Designing a minibinder against the sporulation protein Cse60 from Paenibacillus

The most distinctive residue of this site is a tyrosine, the only one in it, on a strand of Cse60 otherwise lined with isoleucines, threonines and a few charged or polar residues. Beside the strands lies a helix that offers more isoleucine, a methionine, a threonine, a glutamate and an asparagine. A binder therefore meets a mostly greasy surface with a polar rim.

Target, Cse60 (possibly one domain of it): MQVNNYASDLAVKTFESAETSDIEQQINIWMLAYPHMFVTGIEISTSIHPQTHETQYIAVIVYQPSEQNEI

Starting design, an 80-residue minibinder: SRERERLRERLRPIARLLAREALDSSDEPERVEFEVDGRRFVADVAAMNINGVRYGVASIYDPDAPGEIVASSVSRRPLN

The two are predicted to dock like this:
């Protein structure tokens, strides 16, 4: 994904889990908590957990912060 | 290496197909075993729904050398 905003206007939030239902829940809860935040991109990828050897799902969310995003 | 890149090129279409099919299947993760050129591979296939978009994810690895993903793909589709 190519970002079209100034870098100083963007923030990144990352989620990781072995359970797709868990990562889905974490992300949707986070987005509900900050309904005025503007998400510019969501990228999903995977890796192998070094200790369990299980597939890990990684979501990287790029967004424009608001005053309430400084938690 | 050229050998690893050729293998990835063979596996990438399979990952793409599995990720696309995950968009239309249940949300339960699935592990699929298959062979390419007599070599065994495993695909972990799953789906998730985030912010009104459904994502299908497939990750292929060699079960005898588990440490990295050999090929992967993500497909997406709006829910509405």
């Amino acid at each position: 994904m190519q970002v079209n905003n100034y870098a100083s206007d963007l923030a990144v939030k990352t989620f990781e889990s072995a359970e797709t239902s868990d990562i889905e829940q974490q992300i949707n809860i986070w987005m509900l908590a900050y309904p005025h935040m503007f998400v510019t991109g969501i990228e999903i990828s995977t890796s192998i957990h070094p200790q369990t050897h299980e597939t890990q799902y990684i979501a990287v969310i790029v967004y424009q912060p608001s005053e309430q995003n400084e938690i | 290496s050229r050998e690893r890149e050729r293998l990835r090129e063979r596996l990438r279409p399979i990952a793409r197909l599995l990720a696309r099919e995950a968009l239309d299947s249940s949300d339960e993760p699935e592990r699929v075993e298959f062979e390419v050129d007599g070599r065994r591979f495993v695909a972990d296939v799953a789906a998730m729904n985030i912010n009104g978009v459904r994502y299908g994810v497939a990750s292929i690895y060699d079960p005898d050398a588990p440490g990295e993903i050999v090929a992967s793909s993500v497909s997406r589709r709006p829910l509405n």

The tyrosine is Y57 of the target. In the starting design, the binder's second strand did most of the work: A46 and M48 both packed against Y57, M48 also reached the target's T20, I23 and I44, and I50 packed against I27. All structures here are computed models, and the effect of each change was inferred from how a structure prediction model scored the interface, not from any measurement.

The first variant, A47→L/M48→Y, was predicted to diminish binding. Both positions are on the binder's second strand. A47 had only grazed the target's T20, while M48 packed against T20, I23, I44 and Y57. The model could not place the variant with confidence, so its new contacts cannot be read. Tyrosine's polar hydroxyl may have suited this greasy patch poorly, but the larger L47 could equally be to blame. The starting design remained the best design so far.

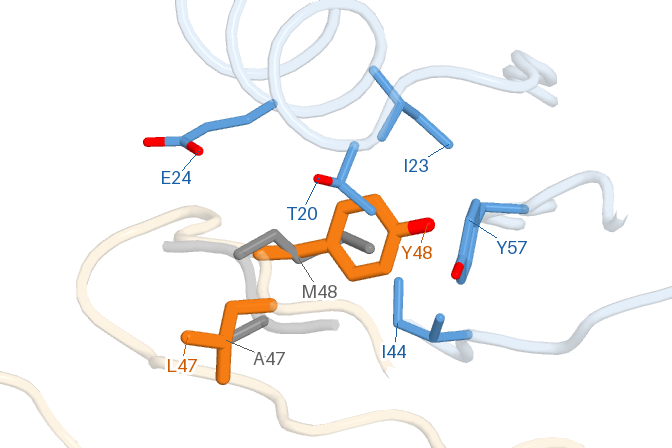
Close-up of M48→Y and A47→L, the variant laid onto the earlier design's pose, with the old side chains gray, the new ones orange and target residues T20, I23, E24, I44 and Y57 blue. Dashes in these pictures mark polar contacts in a single prediction; a bond that most other predictions lack is treated as absent in the text.

P29→I/A46→Y scored below the best design so far. P29, in a loop of the binder, made only slight contact with the target's T20; A46, on the second strand, packed its small side chain against Y57. No reliable placement came out for the pair. A likely reason is size, since tyrosine is far bulkier than the alanine it replaced, though P29→I was not tested apart from it. The starting design was kept.

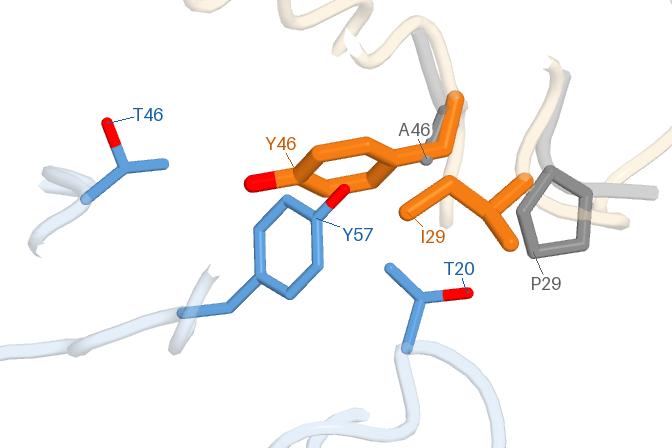
Close-up of A46→Y and P29→I, the variant laid onto the earlier design's pose, with target residues T20, T46 and Y57.

The variant I50→N/V74→M was predicted to be damaging. I50, on the second strand, had packed against the target's I27, and V74, on the binder's fourth strand, against I44. The model gave no trustworthy pose for the new side chains. Asparagine is polar and would be expected to pair poorly with an isoleucine, which makes I50→N a plausible culprit, but the two swaps were not separated. Neither was carried forward.

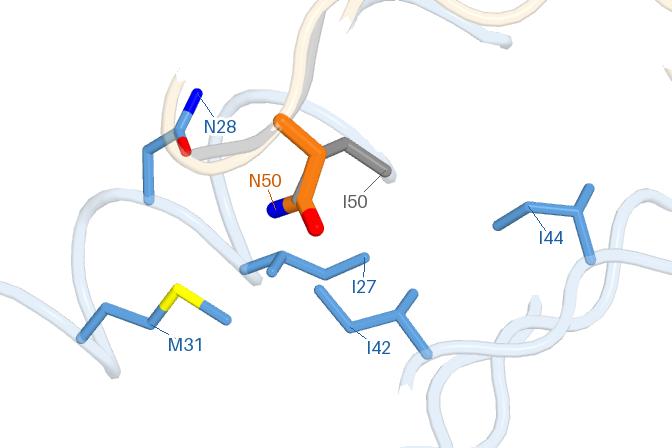
Close-up of I50→N, the variant laid onto the earlier design's pose, with target residues I27, N28, M31, I42 and I44.

Y55→I/P66→L was predicted to be tolerated, scoring level with the best design so far. Y55, on the third strand, had packed against the target's I44, and I55 did the same. In the loop that follows, P66 had only skimmed H53, whereas L66 packed against P50. Elsewhere R31 gained hydrogen bonds to T55 and to the backbone of H53, while M48 lost Y57 and V74 lost I44. These gains and losses may simply have offset one another. With no improvement, the starting design stayed in place.

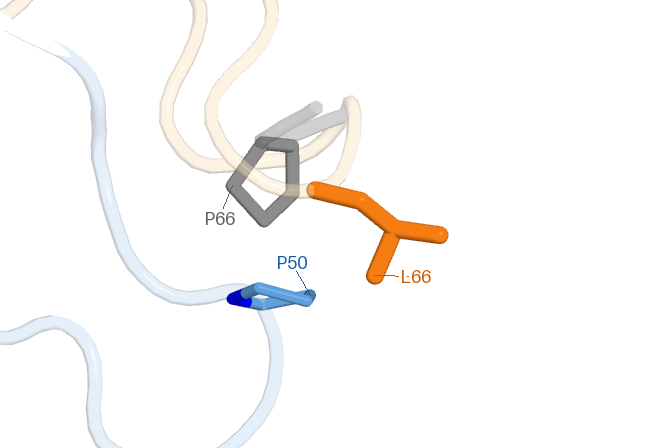
Close-up of P66→L, the old binder laid onto the new pose, with target residue P50.

P29→W/Y55→F was predicted to diminish binding. The loop residue P29 again started from slight contact with the target's T20, and Y55 from packing against I44. The new side chains could not be placed confidently. Phenylalanine keeps the aromatic ring and loses only the hydroxyl, so the much larger W29 may be the likelier problem, though the variant does not prove it. The starting design still stood.

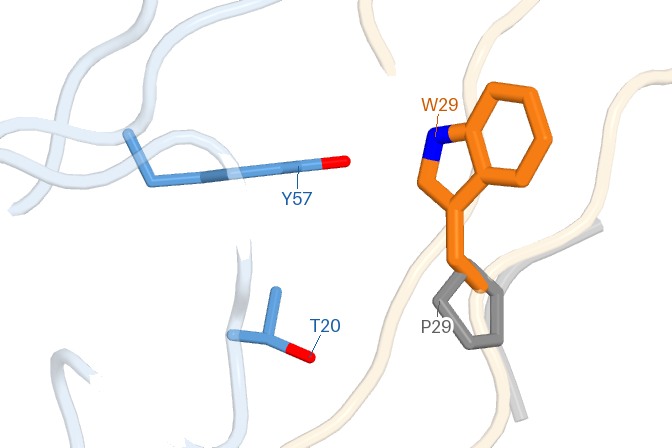
Close-up of P29→W, the variant laid onto the earlier design's pose, with target residues T20 and Y57.

E68→K/V74→K also scored below the best design so far. E68, in the loop before the fourth strand, had no more than a light touch on the target's I48, and V74 packed against I44. The model settled on no dependable pose. A charged lysine is a poor match for an isoleucine, which may explain the loss at position 74, but E68→K also changed the binder's charge and cannot be excused. Both swaps were dropped.

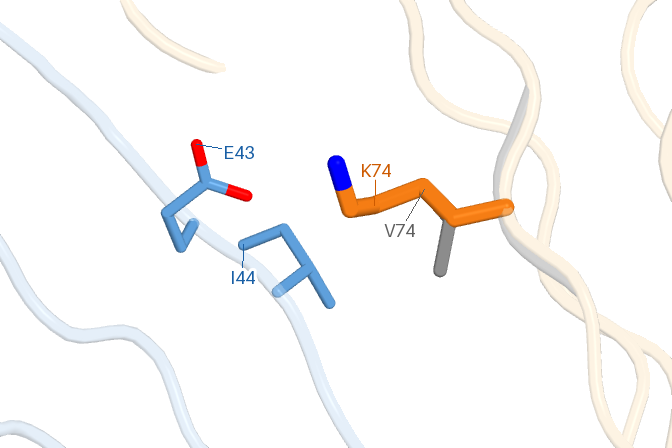
Close-up of V74→K, the variant laid onto the earlier design's pose, with target residues E43 and I44.

M48→I/V74→M was predicted to boost binding by a large margin. On the second strand, I48 kept the target's T20, I23 and I44, gave up Y57 and added E24. On the fourth strand, M74 held I44 and also reached E43. R31, on the binder's first strand, now made hydrogen bonds to T55 and to the backbone of H53, and I50 added M31, although I69 lost its packing on S47 and I48. Both new side chains are greasy, as this patch seems to prefer, but the credit belongs to the pair. The two swaps were carried forward together.

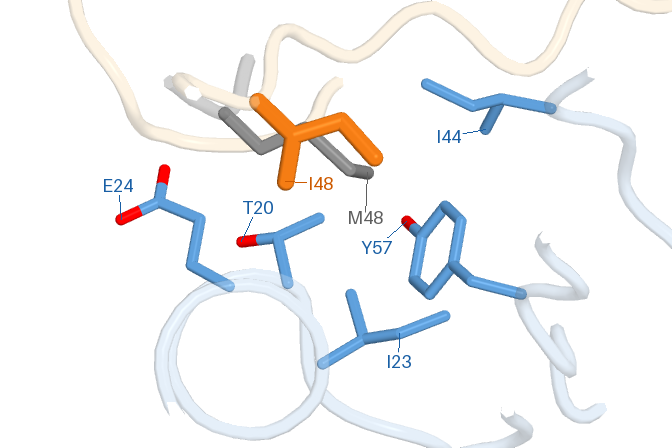
Close-up of M48→I, with target residues T20, I23, E24, I44 and Y57.

Built on that design, L17→R/I48→F was predicted to be advantageous. Residue 17, on the binder's first helix, had no steady contact with the target before or after. F48 packed against T20, I23 and I44 and regained Y57, while the steady contact with E24 was lost. An aromatic ring facing a tyrosine is a reasonable explanation, yet L17→R could have helped in ways the contacts do not show. Both swaps joined the best design so far.

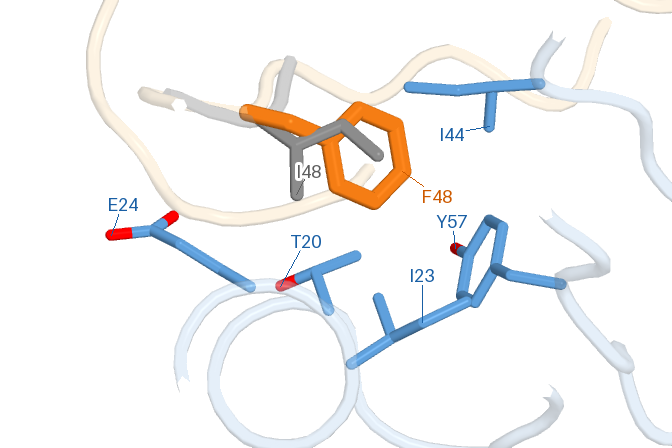
Close-up of I48→F, with target residues T20, I23, E24, I44 and Y57.

R31→E/S72→I was predicted to be strongly damaging. R31 had made hydrogen bonds to T55 and to the backbone of H53 on the target; E31 made no steady contact at all. On the fourth strand, S72 had touched nothing consistently, and I72 packed against S45. Swapping a positive charge for a negative one beside the target's E54 probably hurt, though S72→I may have contributed. The previous best was retained.

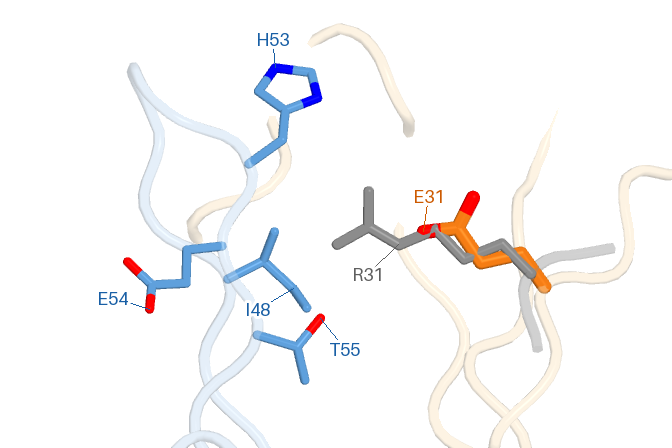
Close-up of R31→E, with target residues I48, H53, E54 and T55.

R31→E/D62→E scored far below the best design so far. The hydrogen bonds from position 31 disappeared again, leaving E31 only brushing T55. D62, in a loop, had no steady target contact, and neither did E62. D44 also stopped packing against T55, S59 against T46 and Y61 against I48. Since D62→E preserved the charge and touched nothing, the reversal at position 31 looks the likelier cause. Nothing was carried forward.

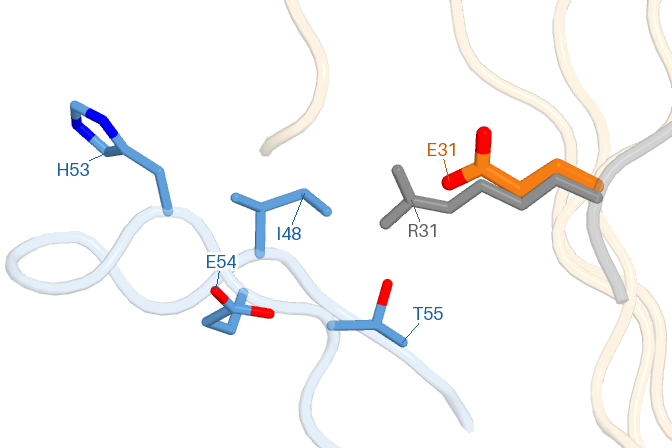
Close-up of R31→E in the variant with D62→E, with target residues I48, H53, E54 and T55.

With R31→E/G56→A, binding was predicted to diminish, though less drastically than in the two preceding variants. E31 once more traded its hydrogen bonds for a faint touch on T55, and D44 lost its packing there too. G56, on the third strand, had no steady contact with the target, nor did A56. The same charge argument fits, while the contacts do not say why the drop was smaller. The best design so far did not change.

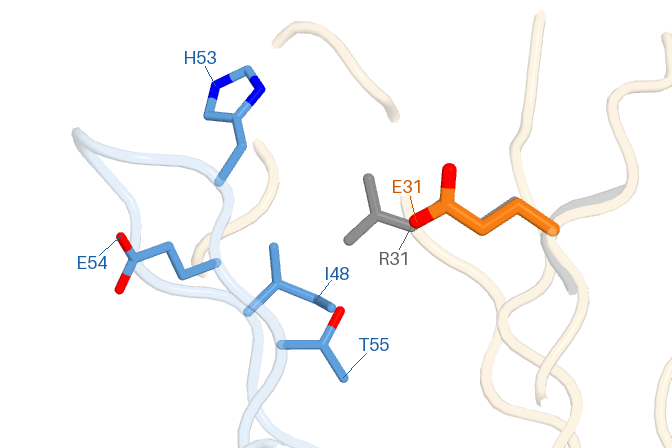
Close-up of R31→E in the variant with G56→A, with target residues I48, H53, E54 and T55.

D44→H/S72→I was predicted to be damaging. D44, on the second strand, had packed against the target's T55 and hydrogen-bonded to it. H44 packed against T46, T55 and Y57 and formed a hydrogen bond with Y57, while I72 packed against S45. In exchange, P29 lost T20, and S59 lost both its hydrogen bond and its packing on T46. Position 44 itself gained contacts, so the contacts there do not account for the result; a greasy isoleucine against a polar serine is one possible weakness. Both swaps were set aside.

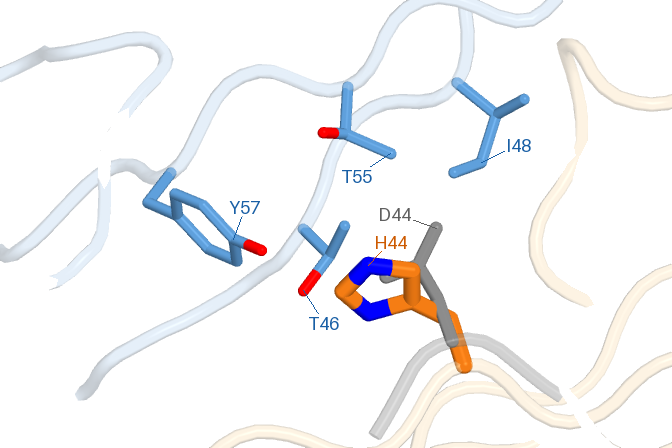
Close-up of D44→H in the variant with S72→I, with target residues T46, I48, T55 and Y57.

The variant R31→E/V70→I scored far below the best design so far. E31 again kept only a marginal touch on T55 in place of the hydrogen bonds to T55 and the backbone of H53. V70, on the fourth strand, made no steady target contact in either form, and P66 lost its packing on I48. A misplaced negative charge remains the simplest inference, since V70→I was a modest change between greasy side chains. The design was left as it was.

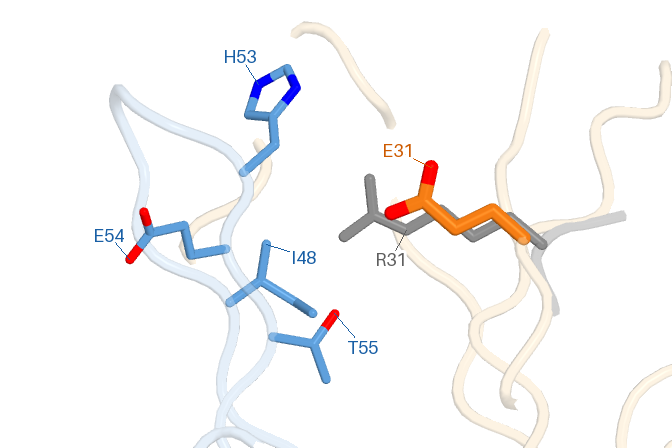
Close-up of R31→E in the variant with V70→I, with target residues I48, H53, E54 and T55.

D27→W/P66→A was predicted to diminish binding severely. P66 had by this stage packed against the target's I48, P50 and H53, and A66 retained only a glancing contact with I48. D27, in a loop, had grazed T20, while W27 held nothing steadily. The whole pose shifted, and N49 lost its backbone hydrogen bond to E24. The smaller alanine offers less surface for packing, which may be part of the reason, but D27→W could have caused the shift. Neither swap was kept.

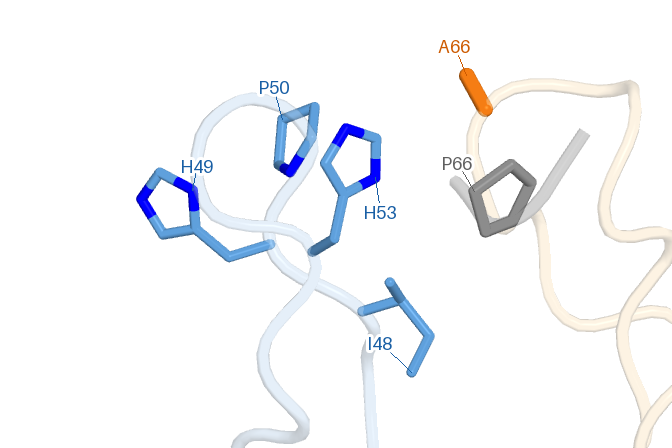
Close-up of P66→A, with target residues I48, H49, P50 and H53.

D44→H/G67→A was predicted to be advantageous. H44 packed against the target's T46, I48, T55 and Y57, with hydrogen bonds to T55 and Y57, where D44 had engaged T55 alone. In the loop, A67 packed against P50, which G67 had only skimmed. F48 added E24, although P29 lost T20 and S59 lost its hydrogen bond and packing on T46. Histidine, both aromatic and polar, plausibly suits a mix of tyrosine and threonine, but G67→A shares the credit. Both swaps were carried forward.

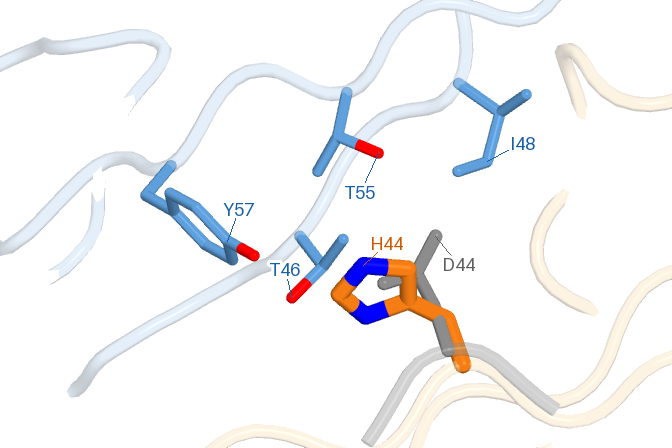
Close-up of D44→H in the variant with G67→A, with target residues T46, I48, T55 and Y57.

P29→S/S59→F was predicted to be highly damaging. P29 had lightly touched the target's T20 and Y57, and S59, on the third strand, had lightly touched T46. The model offered no pose firm enough to read. A large, greasy phenylalanine in place of a small polar serine is a plausible source of trouble near a threonine, though P29→S was not tested alone. The best design so far held.

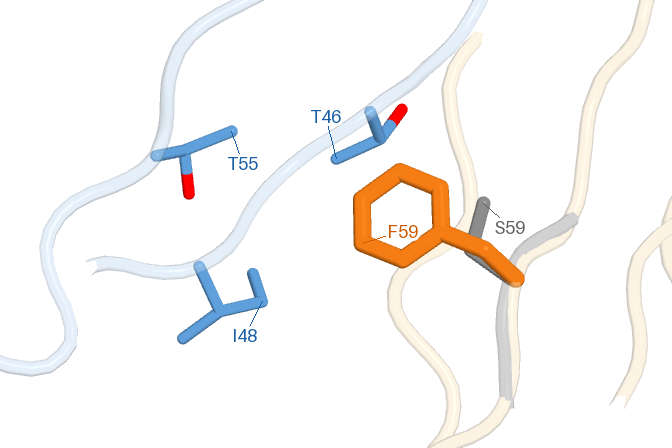
Close-up of S59→F, the variant laid onto the earlier design's pose, with target residues T46, I48 and T55.

I50→R/M74→S scored far below the best design so far. I50 had packed against the target's I27 and M31, and M74 against E43 and I44. No confident placement was obtained for either replacement. Both swaps put a polar side chain where a greasy one had been, and that probably cost packing at two places at once; how much each contributed is unknown. Both were rejected.

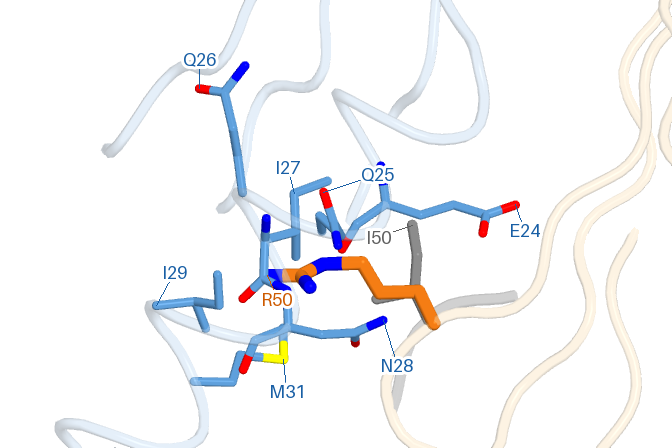
Close-up of I50→R, the variant laid onto the earlier design's pose, with target residues E24, Q25, Q26, I27, N28, I29 and M31.

V57→I/I69→A was predicted to be strongly damaging. On the third strand, I57 kept the target's I44 and added S45. In the loop, I69 had lightly touched T46 and I48, and A69 made no steady contact. P29 regained T20, and S59 and Y61 gained hydrogen bonds to T46, Y61's being to its backbone. Against that, R31 lost its hydrogen bond to the backbone of H53, and H44 lost both its packing and its hydrogen bond with Y57. Those losses may have outweighed the gains, but the contacts do not settle which swap was responsible.

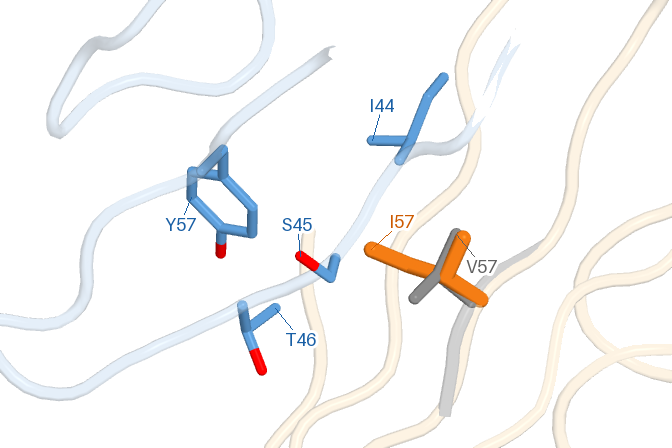
Close-up of V57→I, with target residues I44, S45, T46 and Y57.

The best design overall was therefore the one reached with D44→H/G67→A. Relative to the start it carried L17→R, D44→H, M48→F, G67→A and V74→M, and it was predicted to bind far better than the starting design.

Best design: SRERERLRERLRPIARRLAREALDSSDEPERVEFEVDGRRFVAHVAAFNINGVRYGVASIYDPDAPAEIVASSMSRRPLN

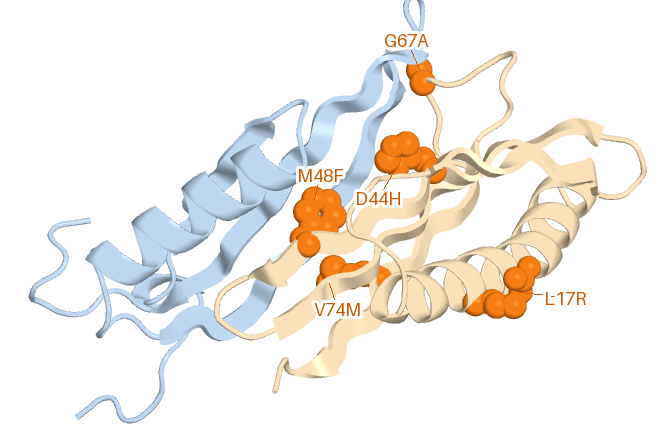
The whole final complex, with the target pale blue, the binder pale orange and the side chains that differ from the start shown as orange spheres.

What this target wants, as far as the predictions go, is a greasy core with a polar edge. The core is carried by binder positions 48, 50 and 74. Position 48 faces T20, I23, I44 and Y57, and the predictions favored isoleucine and then phenylalanine there, each time alongside another swap; tyrosine fared badly, also in company. Position 50 faces I27 and M31 and is best left as isoleucine, since both variants with a polar replacement scored lower. At position 74, methionine reached E43 and I44 in the best design, while the variants carrying lysine or serine lost. Methionine had also appeared in a losing variant beside I50→N, so its value depends on its surroundings or its partner.

The clearest polar lesson is position 31. Arginine there hydrogen-bonds to T55 and to the backbone of H53, and glutamate was predicted to be harmful with four different partners. Position 44 can take histidine, which engages T55 and Y57, but that swap lost beside S72→I and won beside G67→A, so its partner matters.

The remaining advice is more tentative. Alanine at 46 and valine at 57 are sensible to keep against Y57 and I44, and serine at 59 is a safer choice than phenylalanine. Position 55 seems more forgiving, since isoleucine was tolerated there. In the loop, proline or leucine at 66 looks preferable to alanine, and alanine at 67 can pack against P50. Above all, the predictions favor avoiding negative charge at 31 and polar or charged side chains within the greasy core.